# Fitting an antibody to a charged surface of a HEPN domain

Charged side chains are awkward things to bind: covering one strips away its water, and the binder has to supply a suitable partner in return. The target, a HEPN domain-containing protein from Pseudomonadota, poses this problem across helices and loops where acidic and basic residues mingle with nonpolar ones. All structures and binding effects here are computed estimates, and none has been measured.

Target sequence: MTPALEEAHRLLRLALRDQDTFDLLRPLPKASVAALGFHAQQAIEKALKAVCVRRSMEVRRTHDLAALAHALLEDGVALPVSVDEFRTLNPFAVEYRYDDEIASSMTREDLDGLLSPVLSWAKQQLES

Starting antibody Fv: VH: QVQLQQSAAELARPGASVKMSCKASGYTFTNFEIHWIKQRPGQGLEWIGYIDALNDEIEYNQKFRDKTTLTADKSSSTAYMQLSSLTSEDSAVYYCARFDLFRGELDYWGQGTLVTVSA VL: QAVVTQESALTTSPGETVTLTCRSSTGAVRKGRGMNWVQEKPDHLFTGLIGGTNNRVPGVPARFSGSLIGDKAALTITGAQTEDEAIYFCALVTMLYTVFGGGTKLTVL

Computed backbone of the complex, before any changes:
């Protein structure tokens, strides 16, 4: 396995650990949408980065998932969800999630609806 | 006011270790990365690595991976860098700098910690 | 990993417009997303000026601007002032690494 492929798989493993944490928290009534959103965002960021590394892309360091998604589109990669859908997760990347106005409308189903397809897509991208 | 206050200069012997600090104030510590940069006299800047205290993500420049350990304490809003197995090549000024992941900016820098390694 | 190259020195006069440039060996600057500009003034005083190639750090004077010119990142000082005499570093900040240029010494006479 090449060094780039090894690094891509490392990032994907880390993304899957965040997904596992999300899945453990999701059925718990006391788990906040902010906590679930943080893990969904972290998982998705690592998944996008894994695909970028797999493709030997140099992109800027960012939590902006829309920027990562745009970079992949420019490299000819089809995405599992829209750039605007990736953007909805940006508020969860930092403690900015303490801004009630940004996080109050998303549900755990909305978050899983983004997380599941993105992680499945990333696995497929690394296998091809 | 955003401020990164670094610890005082260090004088050390070859083979020793030093641990320096970078105390952040004026912003939410866990919303930004802390990057560490080395500047030797008369030379440019070398990137050492970063730490993201929110999720404990750390990356090192490969050159420094066996030389440095980055840590952070959220409760005191302080980042730390430890240099081990010191040699004369480690004599430099070391800076911490804040990186804003949404704006893509290395915006605020500490004043630097001078490390001098002599026999 | 990229090598970032800058002019070693430039001279300007108060009131003039001066442009500093920065290019990477990998061409990452052309894709335009990671260049930072940082000012070093005497006694190791570092201040961020520009991030994301063209975003001015809040509080930085409006005379400083960032842009792309061909395959180079550019820092333009419109109406240079004597206090702008400094060393200016560009930095390429990517997902996996950061690389600094060698710095441009700007003299304002």

H: and L: mark the antibody's heavy and light chains, each numbered sequentially, and residues without a prefix belong to the target. Each step is compared with the parent sequence, the best design up to that point.

## The loop from Glu58 to Arg61

What does L:Y97F do in CDR-L3, where the tyrosine hydrogen-bonds to Glu58?

Prediction: The modelled interaction gets weaker, and no reliable pose emerges. Phenylalanine keeps the ring but lacks the hydroxyl, so the loss of a partner for Glu58 is the likely cause.

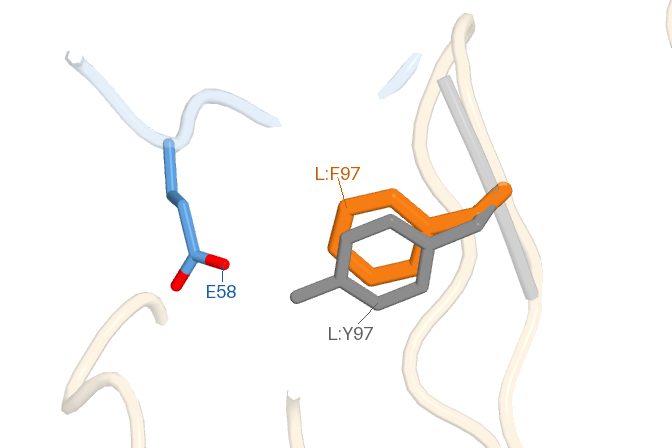
L:Y97F near Glu58, overlaid on the parent's pose, with the old side chain gray, the new one orange and the target blue. The close-ups each come from a single predicted structure, whose polar contacts are dashed; the discussion ignores those that don't recur across predictions.

L:Ala28 in CDR-L1 has no steady contact with the target. What follows from L:A28Y?

Prediction: The substitution is expected to reduce affinity. The antibody's placement becomes uncertain, and the contacts do not explain why.

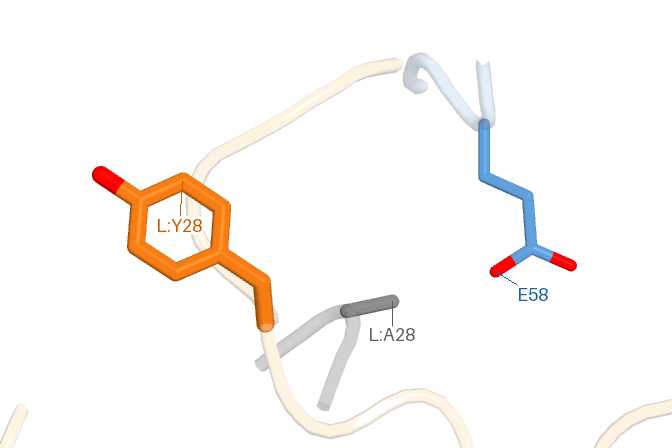
L:A28Y and Glu58, with the variant superimposed on the parent's pose.

How does H:G104F fare, at a CDR-H3 glycine that only grazes Arg60?

Prediction: Modelled binding weakens, with no dependable pose. Glycine permits backbone angles that other residues resist, so phenylalanine may distort the loop or simply lack room.

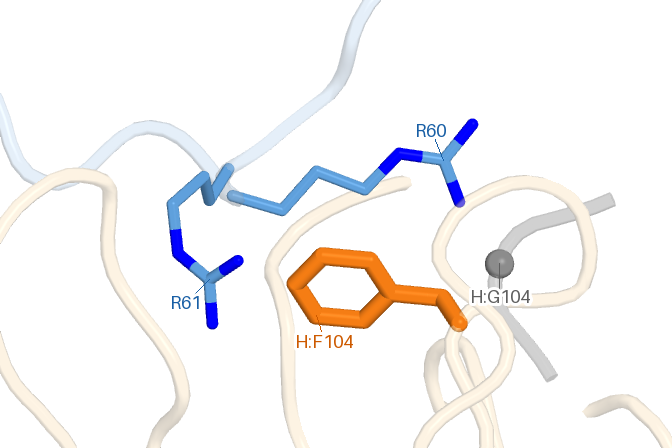
H:G104F beside Arg60 and Arg61.

What if L:Y97S gives the tyrosine's place opposite Glu58 to serine?

Prediction: Expected affinity falls, and the complex is left unresolved. Serine has a hydroxyl but probably cannot reach. Together with L:Y97F, this suggests that both the length and the polar tip of tyrosine matter.

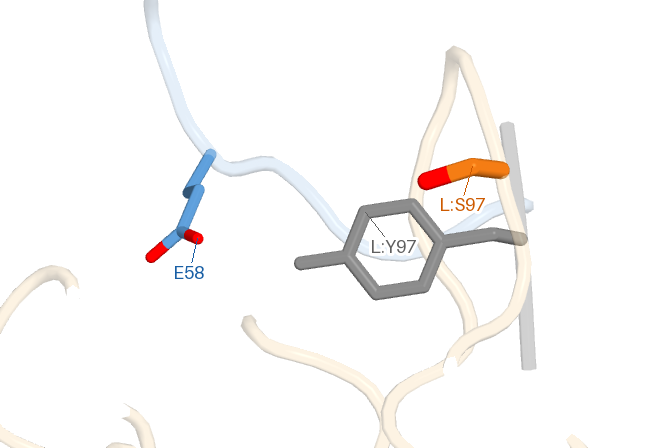
L:Y97S shown with Glu58.

L:Val93 in CDR-L3 forms a backbone-to-backbone hydrogen bond with Arg61. What is the effect of L:V93A?

Prediction: The modelled interaction gets weaker and has no settled geometry. Alanine could make the same bond, so that contact is no explanation. Valine's branched side chain may help shape the loop.

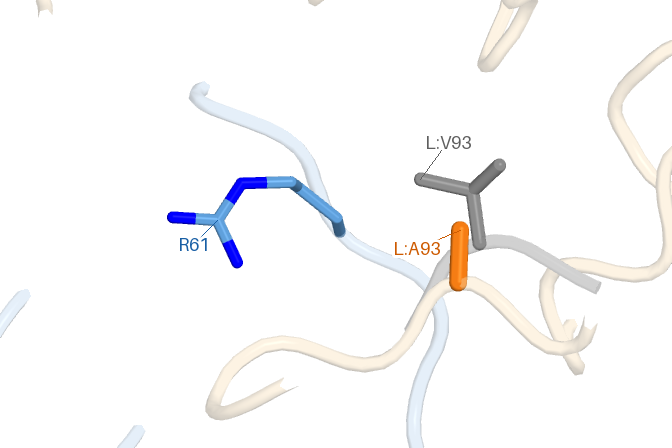
L:V93A next to Arg61.

## The surface around His63 and Gln42

H:Phe102 in CDR-H3 rests against His63, Asp64, Asn90, Ala93 and Val94. What happens with H:F102V?

Prediction: This is expected to reduce affinity, and no trustworthy pose remains. Valine is probably too small to cover the surface that the flat ring spans.

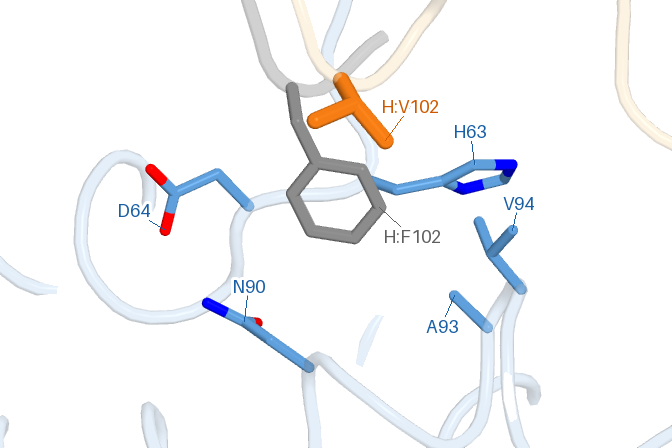
H:F102V among His63, Asp64, Asn90, Ala93 and Val94.

What about H:F102Y/L:G34V/L:L96A? Besides the same phenylalanine, this step replaces a CDR-L1 glycine that brushes Arg60 and a CDR-L3 leucine in faint contact with Glu7 and Val53.

Prediction: The computed interaction weakens, with no clear binding arrangement. Any of the three substitutions could be responsible.

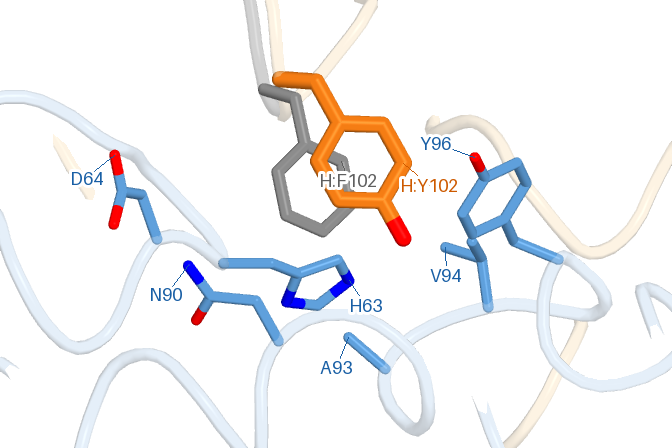
H:F102Y overlaid on the parent's pose, with the target's His63, Asp64, Asn90, Ala93, Val94 and Tyr96.

H:Asn55 in CDR-H2 lies against Gln42 and hydrogen-bonds to it. How does H:N55L compare?

Prediction: Affinity is expected to drop, and the pose is uncertain. Leucine is similar in size but has no side-chain hydrogen-bonding groups, which probably suits this polar spot poorly.

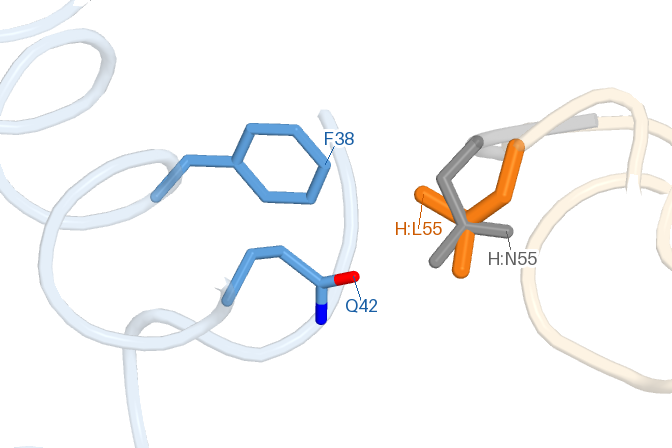
H:N55L near Phe38 and Gln42.

What comes of H:F102L/L:R33Y/L:L96I, which alters the ring beside His63, a CDR-L1 arginine at the edge of Arg60, and the leucine near Glu7 and Val53?

Prediction: The modelled interaction again gets weaker, without a convincing pose. Losing the ring is a plausible cause, as with H:F102V, but this step cannot isolate it. The starting design is still the parent sequence.

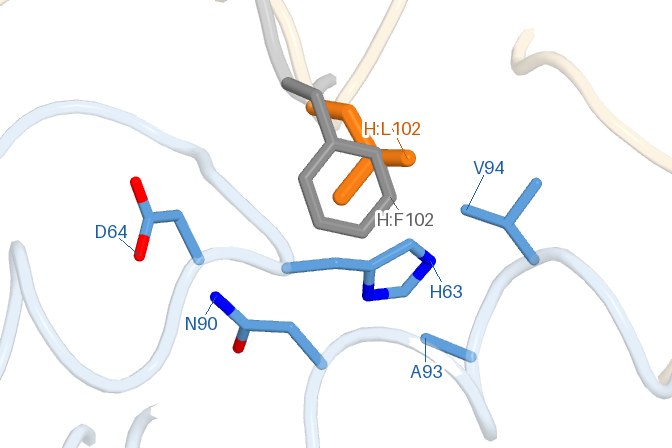
H:F102L with His63, Asp64, Asn90, Ala93 and Val94.

## Where CDR-H3 and CDR-L3 meet the target

H:Phe99 in CDR-H3 packs against Arg61. What does H:F99W change?

Prediction: Expected affinity stays about level, and the parent sequence is retained. Tryptophan keeps the packing and hydrogen-bonds to the Arg61 backbone. L:Val93 now leans on Arg61 too, but L:Met95 loses its backbone hydrogen bond to that residue, so gains and losses may cancel.

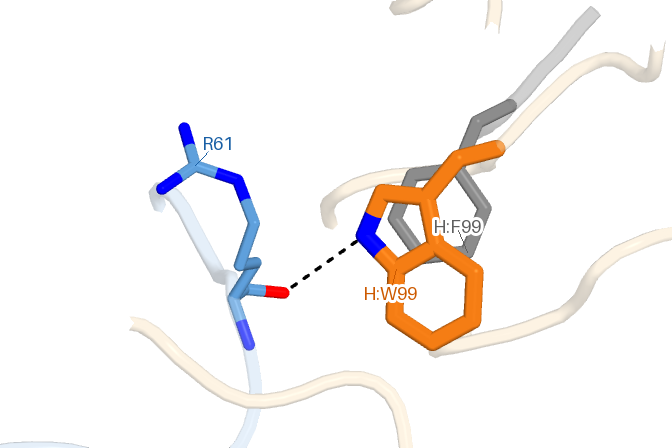
H:F99W against Arg61.

How does L:L96Y affect the position where leucine only skims Glu7 and Val53?

Prediction: The modelled interaction gets stronger, and this variant becomes the parent sequence. Tyrosine packs against both residues and hydrogen-bonds to Glu7, while L:Met95 reaches Leu11. A long ring with a polar tip seems to suit this mixed surface, and it may help that H:Glu59 no longer sits close to the like charge of Glu7. The gain comes despite H:Leu54 leaving Phe38 and H:Asn55 losing its bond to Gln42.

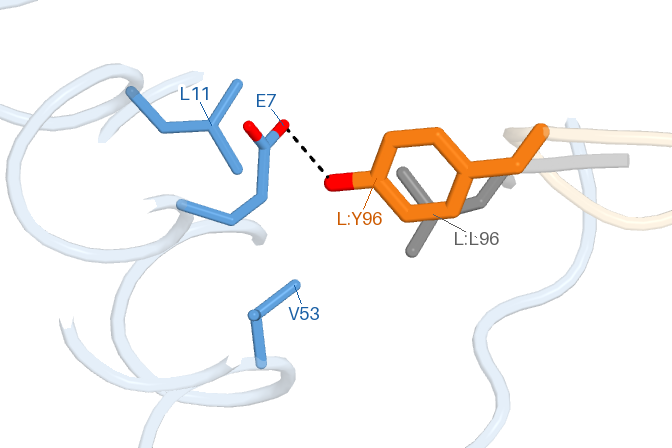
L:L96Y with Glu7, Leu11 and Val53.

What does H:L101M/L:T26K/L:M95A do? H:Leu101 lies along Arg61, Thr62 and His63, with backbone hydrogen bonds to the last two, and L:Thr26 hydrogen-bonds to Glu58. L:Met95 touches Leu11, Lys49 and Val59, and its backbone bonds to Val59 and Arg61.

Prediction: This step is expected to reduce affinity sharply, leaving no credible pose. Alanine would give up much of methionine's packing, but the other substitutions disturb established contacts too, so the blame cannot be assigned.

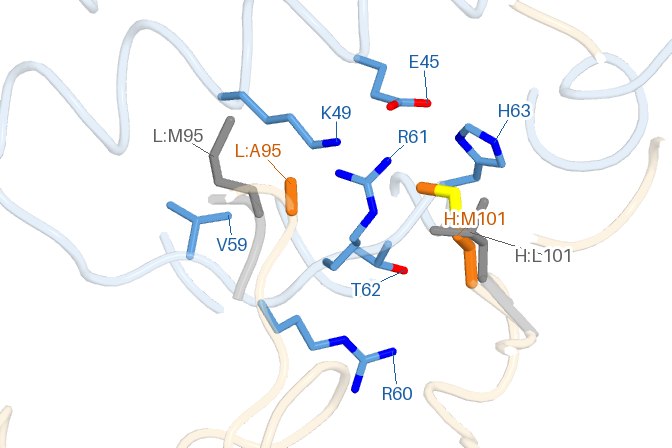
H:L101M and L:M95A overlaid on the parent's pose, near Glu45, Lys49 and Val59 through His63.

## The Phe38 and Ala93 region and the light-chain edge

In the current parent sequence, H:Asn55 has no stable target contact. What happens with H:N55R?

Prediction: The modelled interaction gets much stronger, and the substitution is carried forward. Arginine packs against Phe38, Gln42 and His63, and hydrogen-bonds to Gln42, His63 and the Ala93 backbone. Its reach and its hydrogen-bond donors, both lacking in leucine, probably explain the gain. H:Thr30 and H:Asn31 also gain bonds to Glu95 and H:Leu54 returns to Phe38, although L:Val93 loses its backbone bond with Arg61.

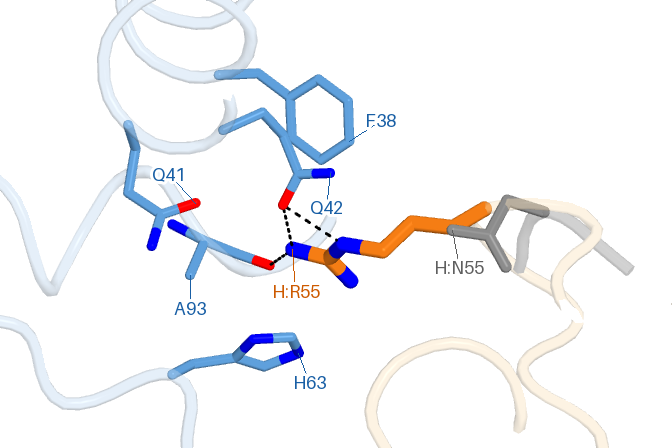
H:N55R among Phe38, Gln41, Gln42, His63 and Ala93.

How does H:L54R/L:G32S/L:M95I fare? H:Leu54 in CDR-H2 rests on Phe38, Val94 and Glu95, L:Gly32 in CDR-L1 hardly meets Arg60, and L:Met95 holds the contacts described above.

Prediction: The combination is expected to enhance affinity and becomes the parent sequence. H:Arg54 packs against Phe38 and Glu95 and hydrogen-bonds to the backbone of Ala93 and Val94. L:Ser32 lies against Glu58 and Val59 and pairs backbones with Arg60. L:Ile95 keeps Lys49 and Val59, including the Val59 backbone bond, but gives up Leu11 and Arg61.

Elsewhere, salt bridges form from H:Glu57 to Lys46 and from H:Glu59 to Arg10, and L:Ala28 meets Glu58. L:Arg33 loses a salt bridge with Glu58, and L:Tyr96 leaves Glu7. The added bonds to the target's backbone may drive the gain, but no single substitution can be credited.

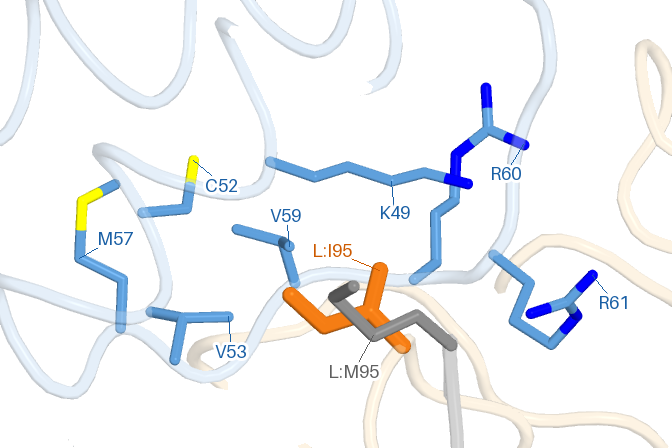
L:M95I with Lys49, Cys52, Val53, Met57, Val59, Arg60 and Arg61.

What does H:F102Y do on its own, now that the phenylalanine sits against His63, Asp64, Asn90 and Ala93?

Prediction: Modelled binding gets far weaker, so the parent sequence stands. Tyrosine makes only glancing contact with Arg60 and Asn90, which suggests that the hydroxyl does not fit and displaces the ring. H:Arg55 slips off Phe38 and H:Asn31 off Val94. New contacts of H:Glu33 with Arg61, H:Arg54 with Val94 and H:Arg55 with Gln41 evidently do not compensate.

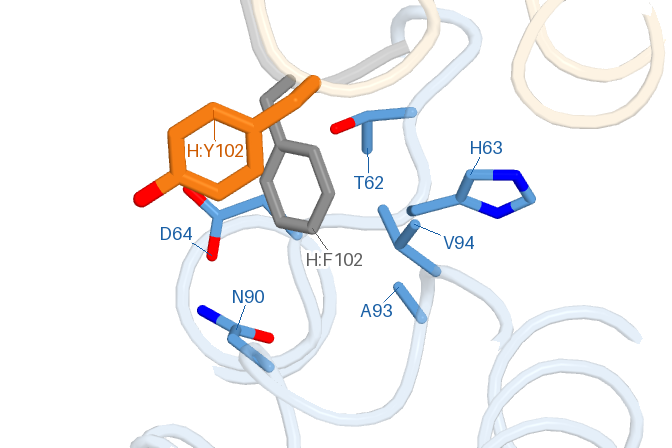
H:F102Y beside Thr62, His63, Asp64, Asn90, Ala93 and Val94.

## The complete interface

The best design carries H:L54R/H:N55R/L:G32S/L:M95I/L:L96Y. Its interface is confidently modelled, and its predicted binding is far stronger than that of the starting antibody.

Final sequence: VH: QVQLQQSAAELARPGASVKMSCKASGYTFTNFEIHWIKQRPGQGLEWIGYIDARRDEIEYNQKFRDKTTLTADKSSSTAYMQLSSLTSEDSAVYYCARFDLFRGELDYWGQGTLVTVSA VL: QAVVTQESALTTSPGETVTLTCRSSTGAVRKSRGMNWVQEKPDHLFTGLIGGTNNRVPGVPARFSGSLIGDKAALTITGAQTEDEAIYFCALVTIYYTVFGGGTKLTVL

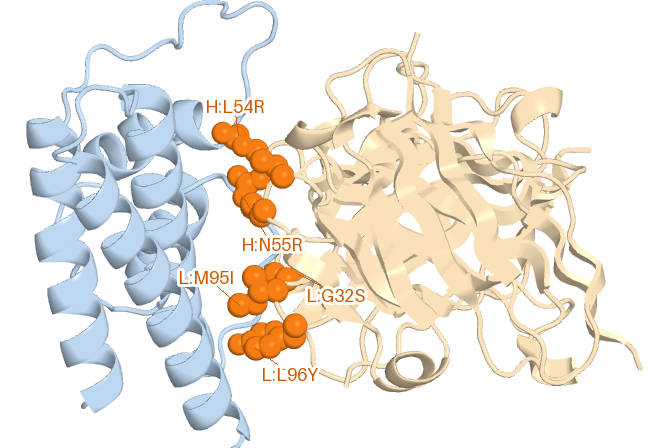
The final complex, with the target pale blue, the antibody pale orange and the substituted side chains as orange spheres.

The predictions favor a binder that follows the target's loop from Val59 to His63 with backbone hydrogen bonds, here from L:Ile95, L:Ser32, L:Val93 and H:Leu101. Arg61 is surrounded by the acidic H:Glu33 and the aromatic H:Tyr50 and H:Phe99, where tryptophan does about as well. H:Glu57 and H:Glu59 answer the positive charges of Lys46 and Arg10.

The clearest preferences are for a long hydrogen-bond donor, arginine, at H:55, for phenylalanine at H:102, and for tyrosine at L:96 and L:97. In the final model L:Tyr96 packs against Val53 and Met57 and bonds to the Met57 backbone, while L:Tyr97 serves Glu58. H:Arg54, L:Ser32 and L:Ile95 are supported only as a group.

The predictions argue against shrinking or hydroxylating H:Phe102, placing leucine at H:55, shortening L:Tyr97 or removing its hydroxyl, trimming L:Val93, and putting bulky rings at L:28 or H:104.